# Side-chain changes in a minibinder against a Caudoviricetes tail assembly chaperone

The site on this Caudoviricetes tail assembly chaperone posed a problem of mixed chemistry. A helix bearing both acidic and aliphatic side chains lay beside strands and a loop that presented aromatic rings. A binder had to cover the nonpolar surface without leaving nearby polar groups stripped of water and without partners.

All structures, and all gains, losses and neutral effects described here, were computed rather than measured.

Target sequence: MSTTVREVGTITVETKIEIEVVKLNPDRLELRAGDQVIAAASLDDWSGKRVVDINLVSNFTNAFYVPDENEAIDALEDIGQLYLALKKGDL

Starting binder, 94 residues: SGLEELIELAAKIFRIFRKHGVEIDFRLVQLAGVRDEDRLREYVYTKYRDKLSEEELEEILDLAIEIVEGSEKPWQFFIAFSMIYAKMKEEEEQ

Folding the sequences together gives this model.
């Protein structure tokens, strides 16, 4: 069960792929490109903060804390923007 | 618009490292976030002095500081540098 909280953009290949931040439950957000999860934010019970994990490539562990859900949504949106730039070949 | 500028700054750093086949260390990103220029400079020179020119080292330092100072949210420099690292790894494995 998920709810989209922010539209980020689209990539057009042979079939358009929606890139969006979705809320799966109160504790988890995912940044998705179609069905692929490219980043996620999860509630860290220990700190009460949200852990944002980027899952773009292997061998890169990048996780950082944000204080709440709204900041997590904003961080995932920024990751989505960078993902779009990468797929367009702008980097 | 501000995020696009950070992406362009990160791309400049990527091109310097790519020119020499040198990998960026994520520790560099963490040190930039502490906003301690002296520690960042010491680390960059220690790590890359024998791989990059002094002019390139200074350019990387200037760009890294500009990314941190231009980041409205604390995570934006992590994201910018994460994309540089991901791009480098993809190209190496292709």
């Amino acid at each position: 069960m998920s709810t989209t909280v922010r539209e980020v953009g689209t990539i057009t290949v042979e079939t358009k792929i929606e890139i969006e931040v979705v809320k799966l439950n109160p504790d988890r957000l995912e940044l998705r490109a179609g069905d692929q999860v490219i980043a996620a934010a999860s509630l860290d019970d220990w700190s009460g903060k949200r852990v944002v994990d980027i899952n773009l490539v292997s061998n890169f562990t990048n996780a950082f804390y944000v204080p709440d859900e709204n900041e997590a949504i904003d961080a995932l949106e920024d990751i989505g923007q960078l993902y779009l730039a990468l797929k367009k070949g702008d980097l | 618009s501000g995020l696009e500028e950070l992406i362009e700054l990160a791309a400049k750093i990527f091109r310097i490292f790519r020119k020499h086949g040198v990998e960026i260390d994520f520790r560099l990103v963490q040190l930039a976030g502490v906003r301690d220029e002296d520690r960042l400079r010491e680390y960059v020179y220690t790590k890359y002095r024998d791989k990059l020119s002094e002019e390139e080292l200074e350019e990387i330092l200037d760009l890294a500081i500009e990314i941190v100072e231009g980041s409205e949210k604390p995570w934006q420099f992590f994201i910018a540098f994460s994309m540089i690292y991901a791009k480098m790894k993809e190209e190496e494995e292709q």

Each variant was made from, and compared with, the best design to that point, termed the parent sequence. All mutations were in the binder.

## 1. F78K and K87H

With F78K and K87H present, the binder's predicted hold on the target tightened. In binder helix 5, Lys78 packed against target Phe64 as the phenylalanine had, presumably through its methylene groups. His87 kept target Leu86 but lost Leu91. Elsewhere, binder Leu3, Met83 and Tyr85 gained packing on target Leu82, Tyr83 and Val57, respectively, while binder Trp75 and Gln76 lost their hydrogen bonds to target Asp78. The added nonpolar contact may have outweighed these losses. The variant became the parent sequence.

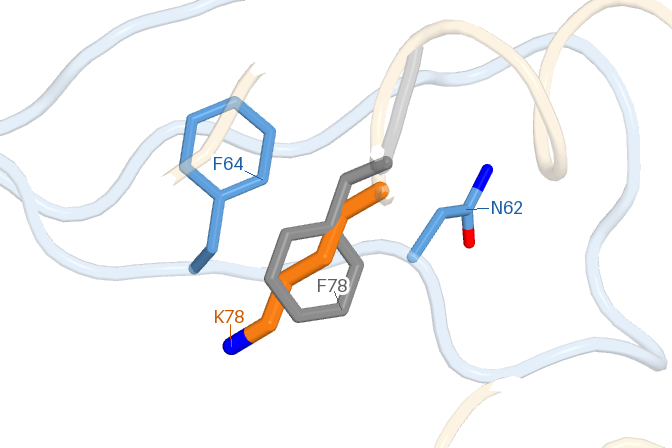
F78K near target Asn62 and Phe64, with the old side chain in gray, the new one in orange and target residues in blue. Here and below, any dashes link polar atoms that lie close in one sampled model; a bond that most other predictions lack is treated as absent in the text.

## 2. E8K, F26Y and I79L

The combination of E8K, F26Y and I79L was predicted to destabilize binding, and no reliable bound structure emerged. In the parent, binder Glu8 had grazed target Leu91, Phe26 had lain against target Phe60 and Thr61, and Ile79 had packed on target Phe64, Ala75 and Ile79. Leucine branches differently and may have fitted that last patch poorly, but its effect was not isolated.

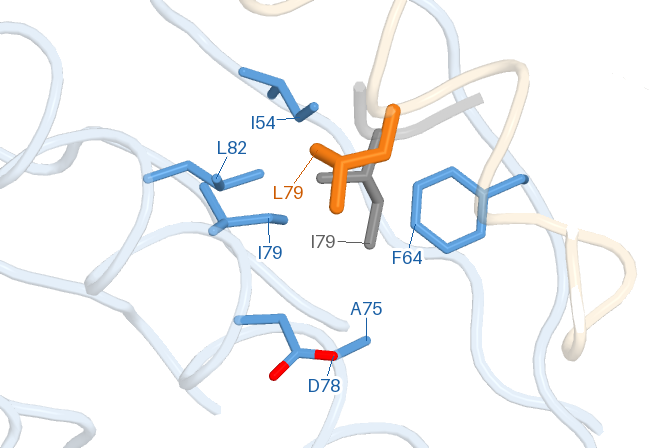
I79L amid target Ile54, Phe64, Ala75, Asp78, Ile79 and Leu82.

## 3. V29K and Y85P

Carrying V29K and Y85P, the binder was impaired in predicted binding and could not be placed with confidence. Binder Val29 had only brushed target Phe60, whereas Tyr85 had packed on both Val57 and Phe60 of the target loop. Proline removes that ring and lacks the backbone NH that a helix needs, so it plausibly disturbed helix 5.

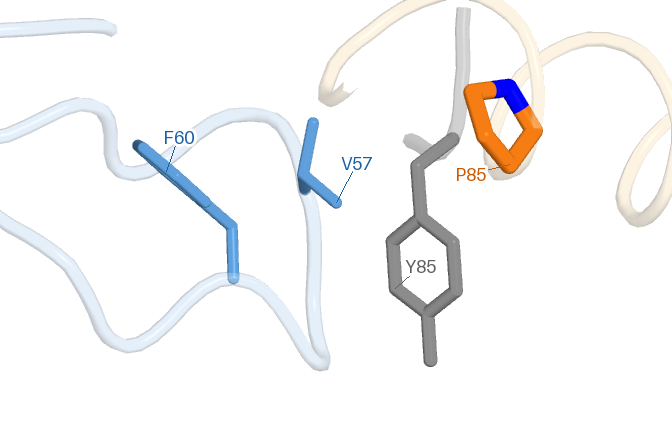
Y85P beside target Val57 and Phe60.

## 4. L3Q, F26L and I84F

When L3Q, F26L and I84F were introduced, the modelled grip loosened, leaving the pose uncertain. Binder Leu3, in helix 1, had rested on target Asp78 and Leu82, and Phe26, in helix 2, on target Phe60 and Thr61. Ile84 had made no consistent contact. Two packing positions changed at once, so the cause remained unassigned.

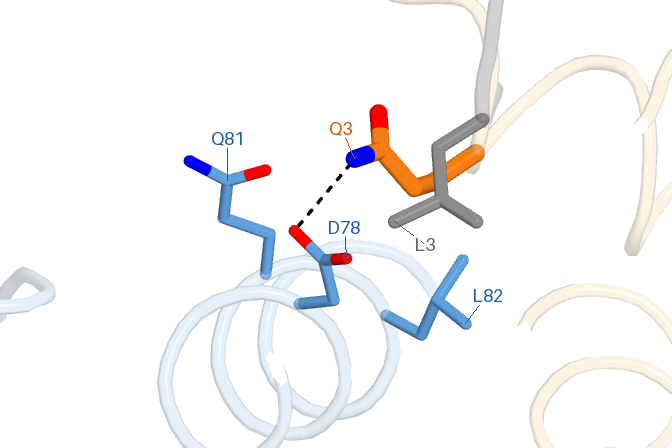
L3Q with target Asp78, Gln81 and Leu82.

## 5. W75F, Q76Y and K89M

W75F, Q76Y and K89M together were computed to be strongly destabilizing for binding. No dependable pose was obtained. The indole of binder Trp75 had spanned target Phe64, Val66, Pro67 and Glu71, while Gln76 had scarcely reached target Asp78 and Lys89 had no steady partner. A smaller ring next to a bulkier neighbour may have upset the fit at the start of helix 5.

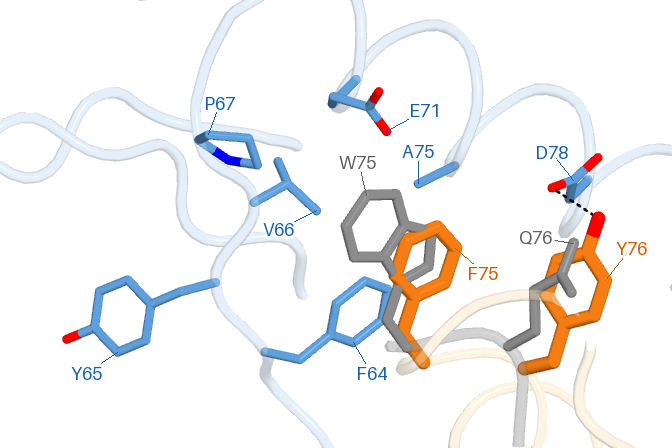
W75F and Q76Y near target Phe64, Val66, Pro67, Glu71, Ala75 and Asp78.

## 6. F26P and W75R

Bearing F26P and W75R, the binder was predicted to bind less well, and its placement was unresolved. The mutations removed the aromatic rings that had covered target Phe60 and Phe64. Arginine might have paired with target Glu71, but probably suited the adjoining nonpolar surface poorly, and proline could also have distorted binder helix 2.

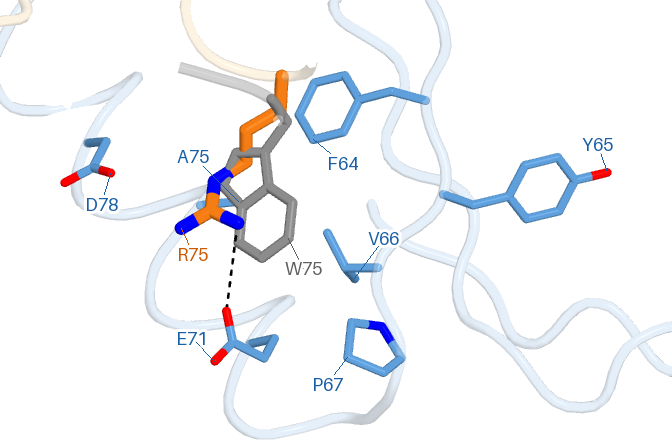
W75R facing target Phe64, Val66, Pro67, Glu71 and Asp78.

## 7. W75F and K89S

With W75F and K89S, the computed hold weakened. Binder Phe75 retained target Phe64 and Val66 and reached Ala75, but lost Pro67 and Glu71. Position 89 made no steady contact before or after, which pointed to the ring as the likelier cause: phenylalanine offers no hydrogen-bond donor to the acidic rim of this patch. The milder loss than in variant 5 suggested that W75F had not acted alone there.

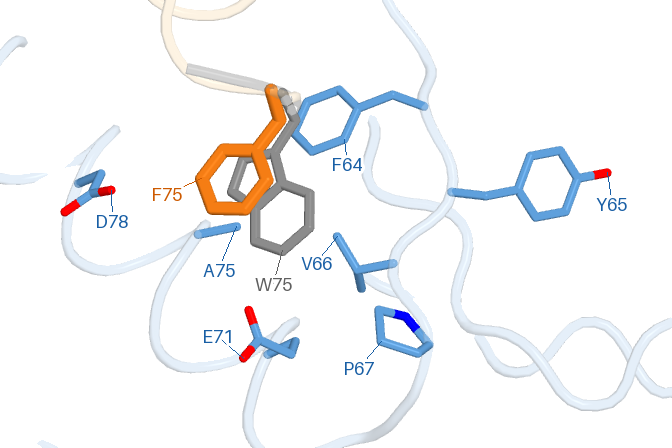
W75F against target Phe64, Val66, Pro67, Glu71 and Ala75.

## 8. K73L

The single mutation K73L was predicted to be severely destabilizing for binding, and no credible pose remained. Binder Lys73, in the loop before helix 5, had formed salt bridges with target Glu71 and Asp74. Leucine cannot complement these carboxylates, so the lost charge pairing was the most direct explanation.

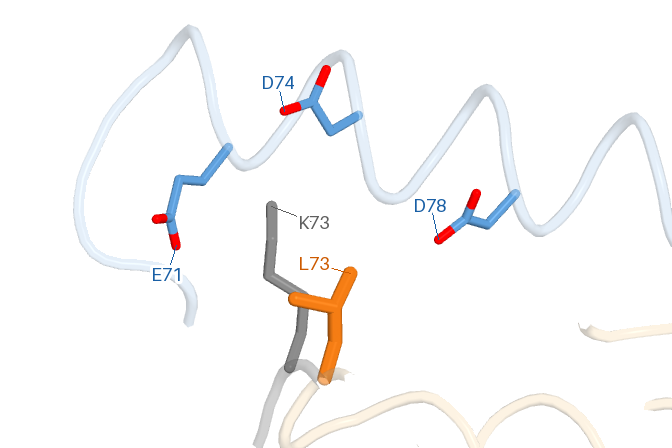
K73L opposite target Glu71, Asp74 and Asp78.

## 9. I79T and Y85F

Carrying I79T and Y85F, the binder was greatly impaired in modelled binding and lacked a well-defined position. Threonine shortened binder residue 79 and brought a hydroxyl toward target Phe64, Ala75 and Ile79, where burying it would probably be costly. Y85F kept the ring that had met target Val57 and Phe60, although a role for its missing hydroxyl was not excluded.

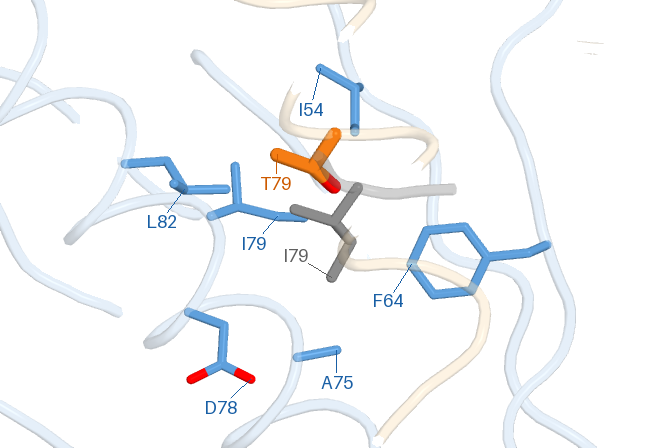
I79T among target Ile54, Phe64, Ala75, Asp78, Ile79 and Leu82.

## 10. W75N and M83V

Once W75N and M83V were in place, the predicted hold slackened, with no trustworthy bound structure. The long, flexible binder Met83 had fitted among target Leu56, Ile79, Leu82, Tyr83 and Leu86. Valine probably fell short of this cluster, and asparagine could hardly replace the indole over target Phe64 and Val66. Either change might have sufficed.

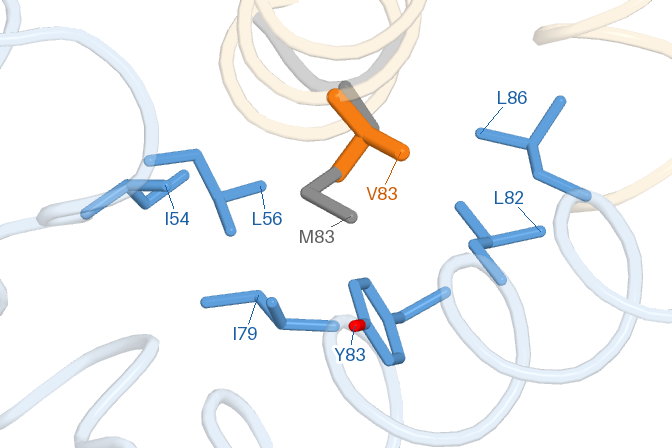
M83V with target Ile54, Leu56, Ile79, Leu82, Tyr83 and Leu86.

## 11. F26I and A86Q

The F26I and A86Q pair was computed to be unfavorable for binding. Binder Ile26 kept target Phe60 but lost Thr61, and Gln86 packed on target Leu56 as alanine had. Binder Gln76 regained its hydrogen bond to target Asp78, while Leu3 lost target Leu82. Reduced packing, or a larger polar group beside Leu56, may have accounted for the decline. The parent sequence was still variant 1.

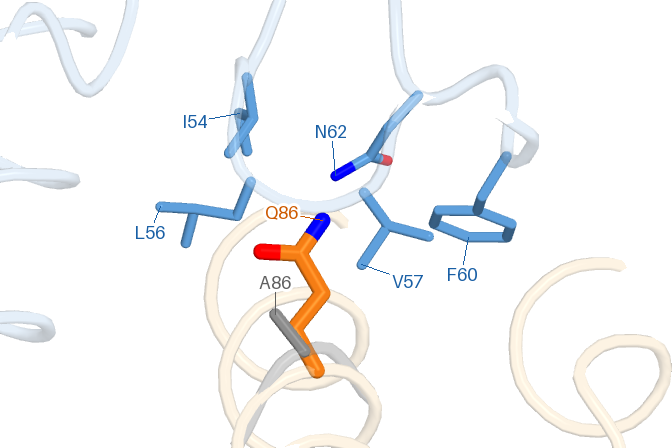
A86Q near target Ile54, Leu56, Val57, Phe60 and Asn62.

## 12. I7L

Carrying I7L, the binder was improved in predicted binding. In helix 1, Leu7 kept the contacts with target Leu82 and Leu91 and added Leu86. Binder Glu8 also settled against target Leu91, and Gln76 hydrogen-bonded to target Asp78. Because the residues are isomers, shape was the likely cause, with leucine's more distant branch reaching further into the leucine cluster. The mutation was carried forward.

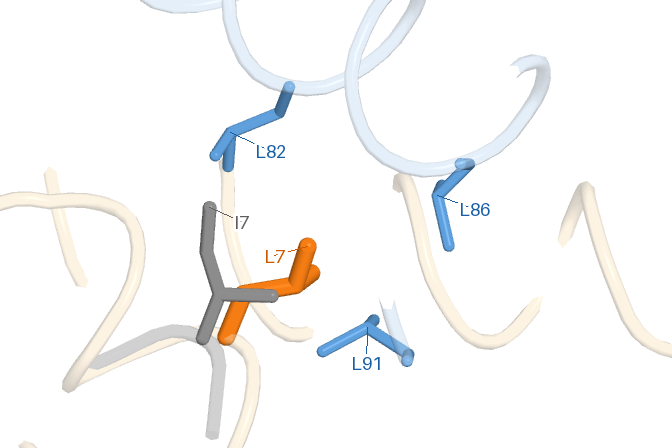
I7L beside target Leu82, Leu86 and Leu91.

## 13. E4I and E8R

With E4I and E8R added, the modelled hold grew firmer. Binder Glu4 had packed on target Ala85 while lying close to the like-charged Asp90; Ile4 kept the packing without that charge. Arg8 exchanged the glutamate's packing on target Leu91 for a hydrogen bond to the backbone of Asp90. Both changes plausibly suited the acidic target C-terminus, and both entered the parent sequence.

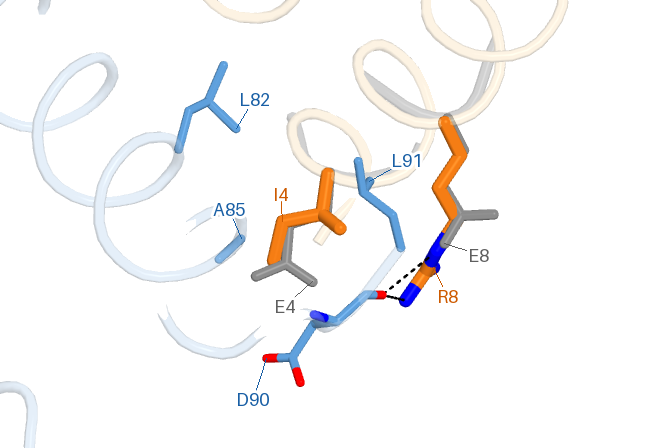
E4I and E8R near target Leu82, Ala85, Asp90 and Leu91.

## 14. V22A and F26E

V22A with F26E was predicted to be stabilizing for binding. Binder loop position 22 had no steady target contact in either form, and Glu26 packed on target Phe60 as the phenylalanine had. Binder Val29 gained packing on that same ring, and Arg8 on target Leu91. Position 26 thus did not need to be aromatic, though the contacts did not explain why glutamate fared better than earlier replacements, all made alongside other mutations. Both changes were retained.

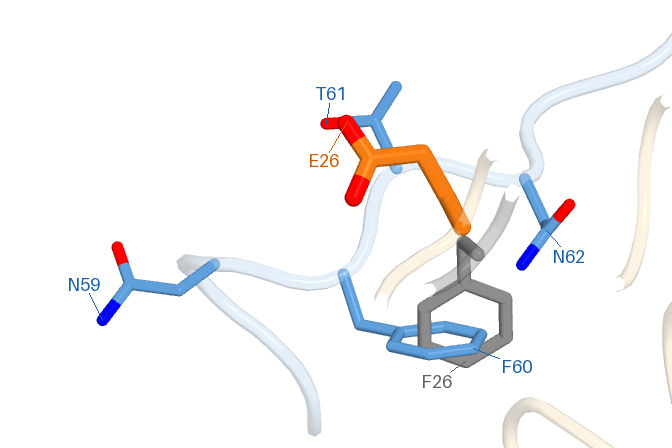
F26E alongside target Asn59, Phe60, Thr61 and Asn62.

## 15. L3Q and I79S

Bearing L3Q and I79S, the binder declined in computed binding. Gln3 preserved the contacts with target Asp78 and Leu82, but Ser79 only skimmed target Phe64, Ile79 and Leu82, on which isoleucine had packed. Binder Trp75 lost target Val66 and Glu71, and its hydrogen bond to Asp78 gave way to packing. An underfilled patch at position 79 was the likelier cause.

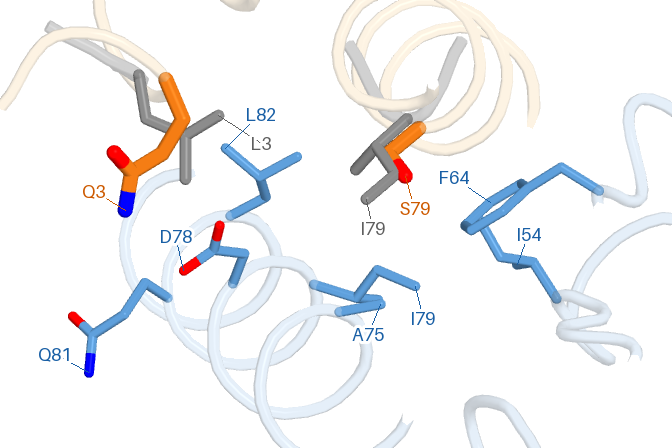
I79S and L3Q with target Ile54, Phe64, Asp78, Ile79, Gln81 and Leu82.

## 16. R15L, Q76L and F81Y

When R15L, Q76L and F81Y were combined, the predicted hold loosened sharply. Binder Leu76 could not hydrogen-bond to target Asp78, Leu15 lost a marginal contact with target Leu91, and Tyr81 packed more closely on target Phe60. Binder Lys73 gained a salt bridge to target Asp78, but Ile4 and Val29 lost target Ala85 and Phe60, among other shifts. The missing hydrogen bond may have contributed, yet variant 1 had improved without it, so the size of the loss was unexplained.

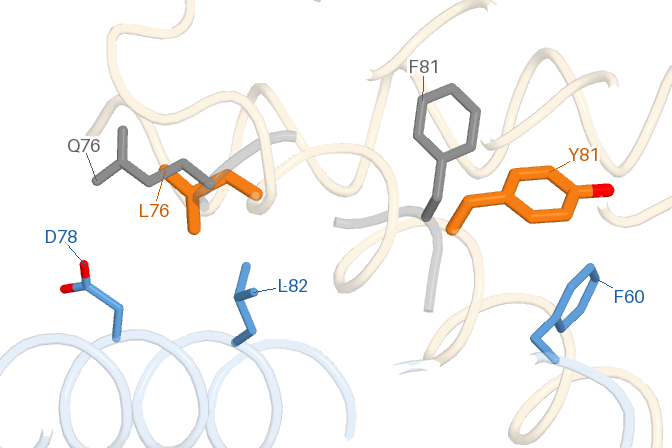
Q76L and F81Y near target Phe60, Asp78 and Leu82.

## 17. D38E

D38E was computed to be essentially neutral for binding. This helix 3 position made no steady target contact with either side chain, and its charge was conserved. The mutation was not kept.

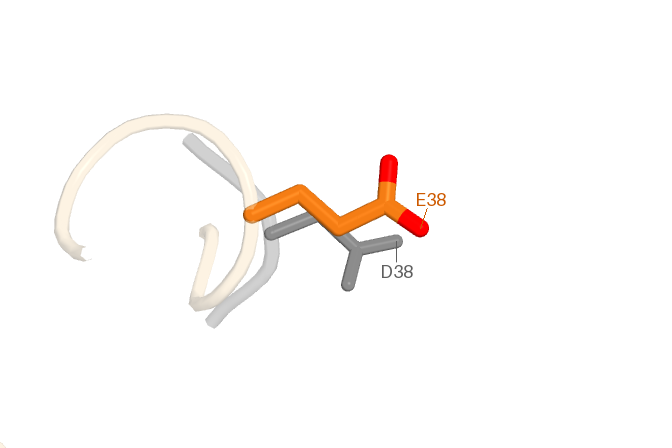
D38E, with no target residue close enough to be drawn.

## 18. Q30E, W75Y and S82A

Carrying Q30E, W75Y and S82A, the binder gained in predicted binding. Tyr75 kept target Phe64, Val66 and Ala75, lost Asp74, and hydrogen-bonded to Glu71 instead of Asp78. Binder Glu30 and Ala82 touched the target only lightly, while Glu26 gained hydrogen bonding to target Thr61. Binder Ile79 and Met83 lost target Leu82 and Ile54, respectively. Tyrosine, like tryptophan, combines a ring with a donor, which may explain why it fitted here, although no mutation was isolated. All three were kept.

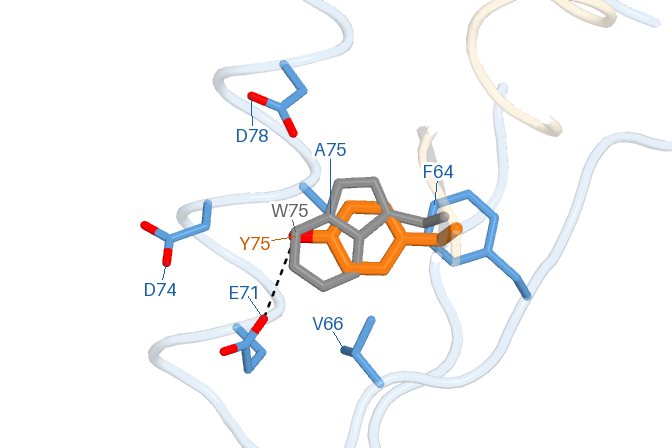
W75Y with target Phe64, Val66, Glu71, Asp74, Ala75 and Asp78.

## Final design and requirements of the site

Variant 18 was the best design overall. It had a confidently modelled interface and was predicted to bind far better than the starting binder.

Final sequence: SGLIELLRLAAKIFRIFRKHGAEIDERLVELAGVRDEDRLREYVYTKYRDKLSEEELEEILDLAIEIVEGSEKPYQFKIAFAMIYAHMKEEEEQ

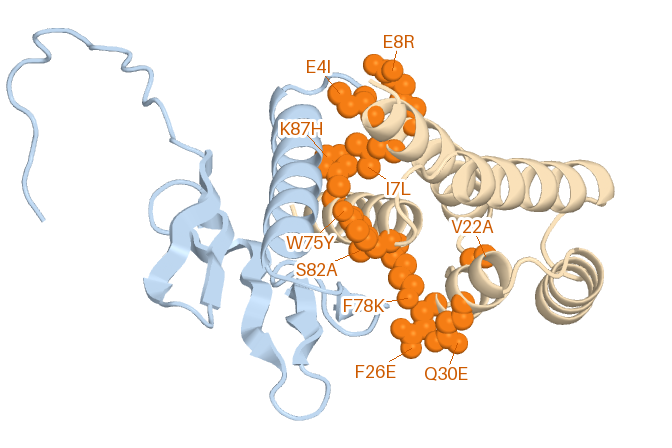
The final complex, with the target in pale blue, the binder in pale orange and side chains that differ from the start as orange spheres.

The predictions favored a nonpolar center: binder Ile79 against target Phe64 and Ile79, the long Met83 among target Leu56, Leu82, Tyr83 and Leu86, and Leu7 on target Leu82, Leu86 and Leu91. Binder Tyr85 and Val29 covered target Phe60, with Glu26 bonding to the adjacent Thr61.

At the acidic edges, the predictions favored a positive charge at binder position 73 and an aromatic hydrogen-bond donor at 75, both facing target Glu71, with Gln76 serving target Asp78. Near target Asp90, they favored binder Ile4 and Arg8 over a pair of glutamates.

Only the mutations at positions 7 and 73 shifted predicted binding when tested alone, so the other preferences were less certain. The predictions argued against replacing binder Lys73 with a hydrophobic residue, placing small or polar side chains at 79, shortening 83, removing the ring or its donor at 75, and putting proline in the contacting helices.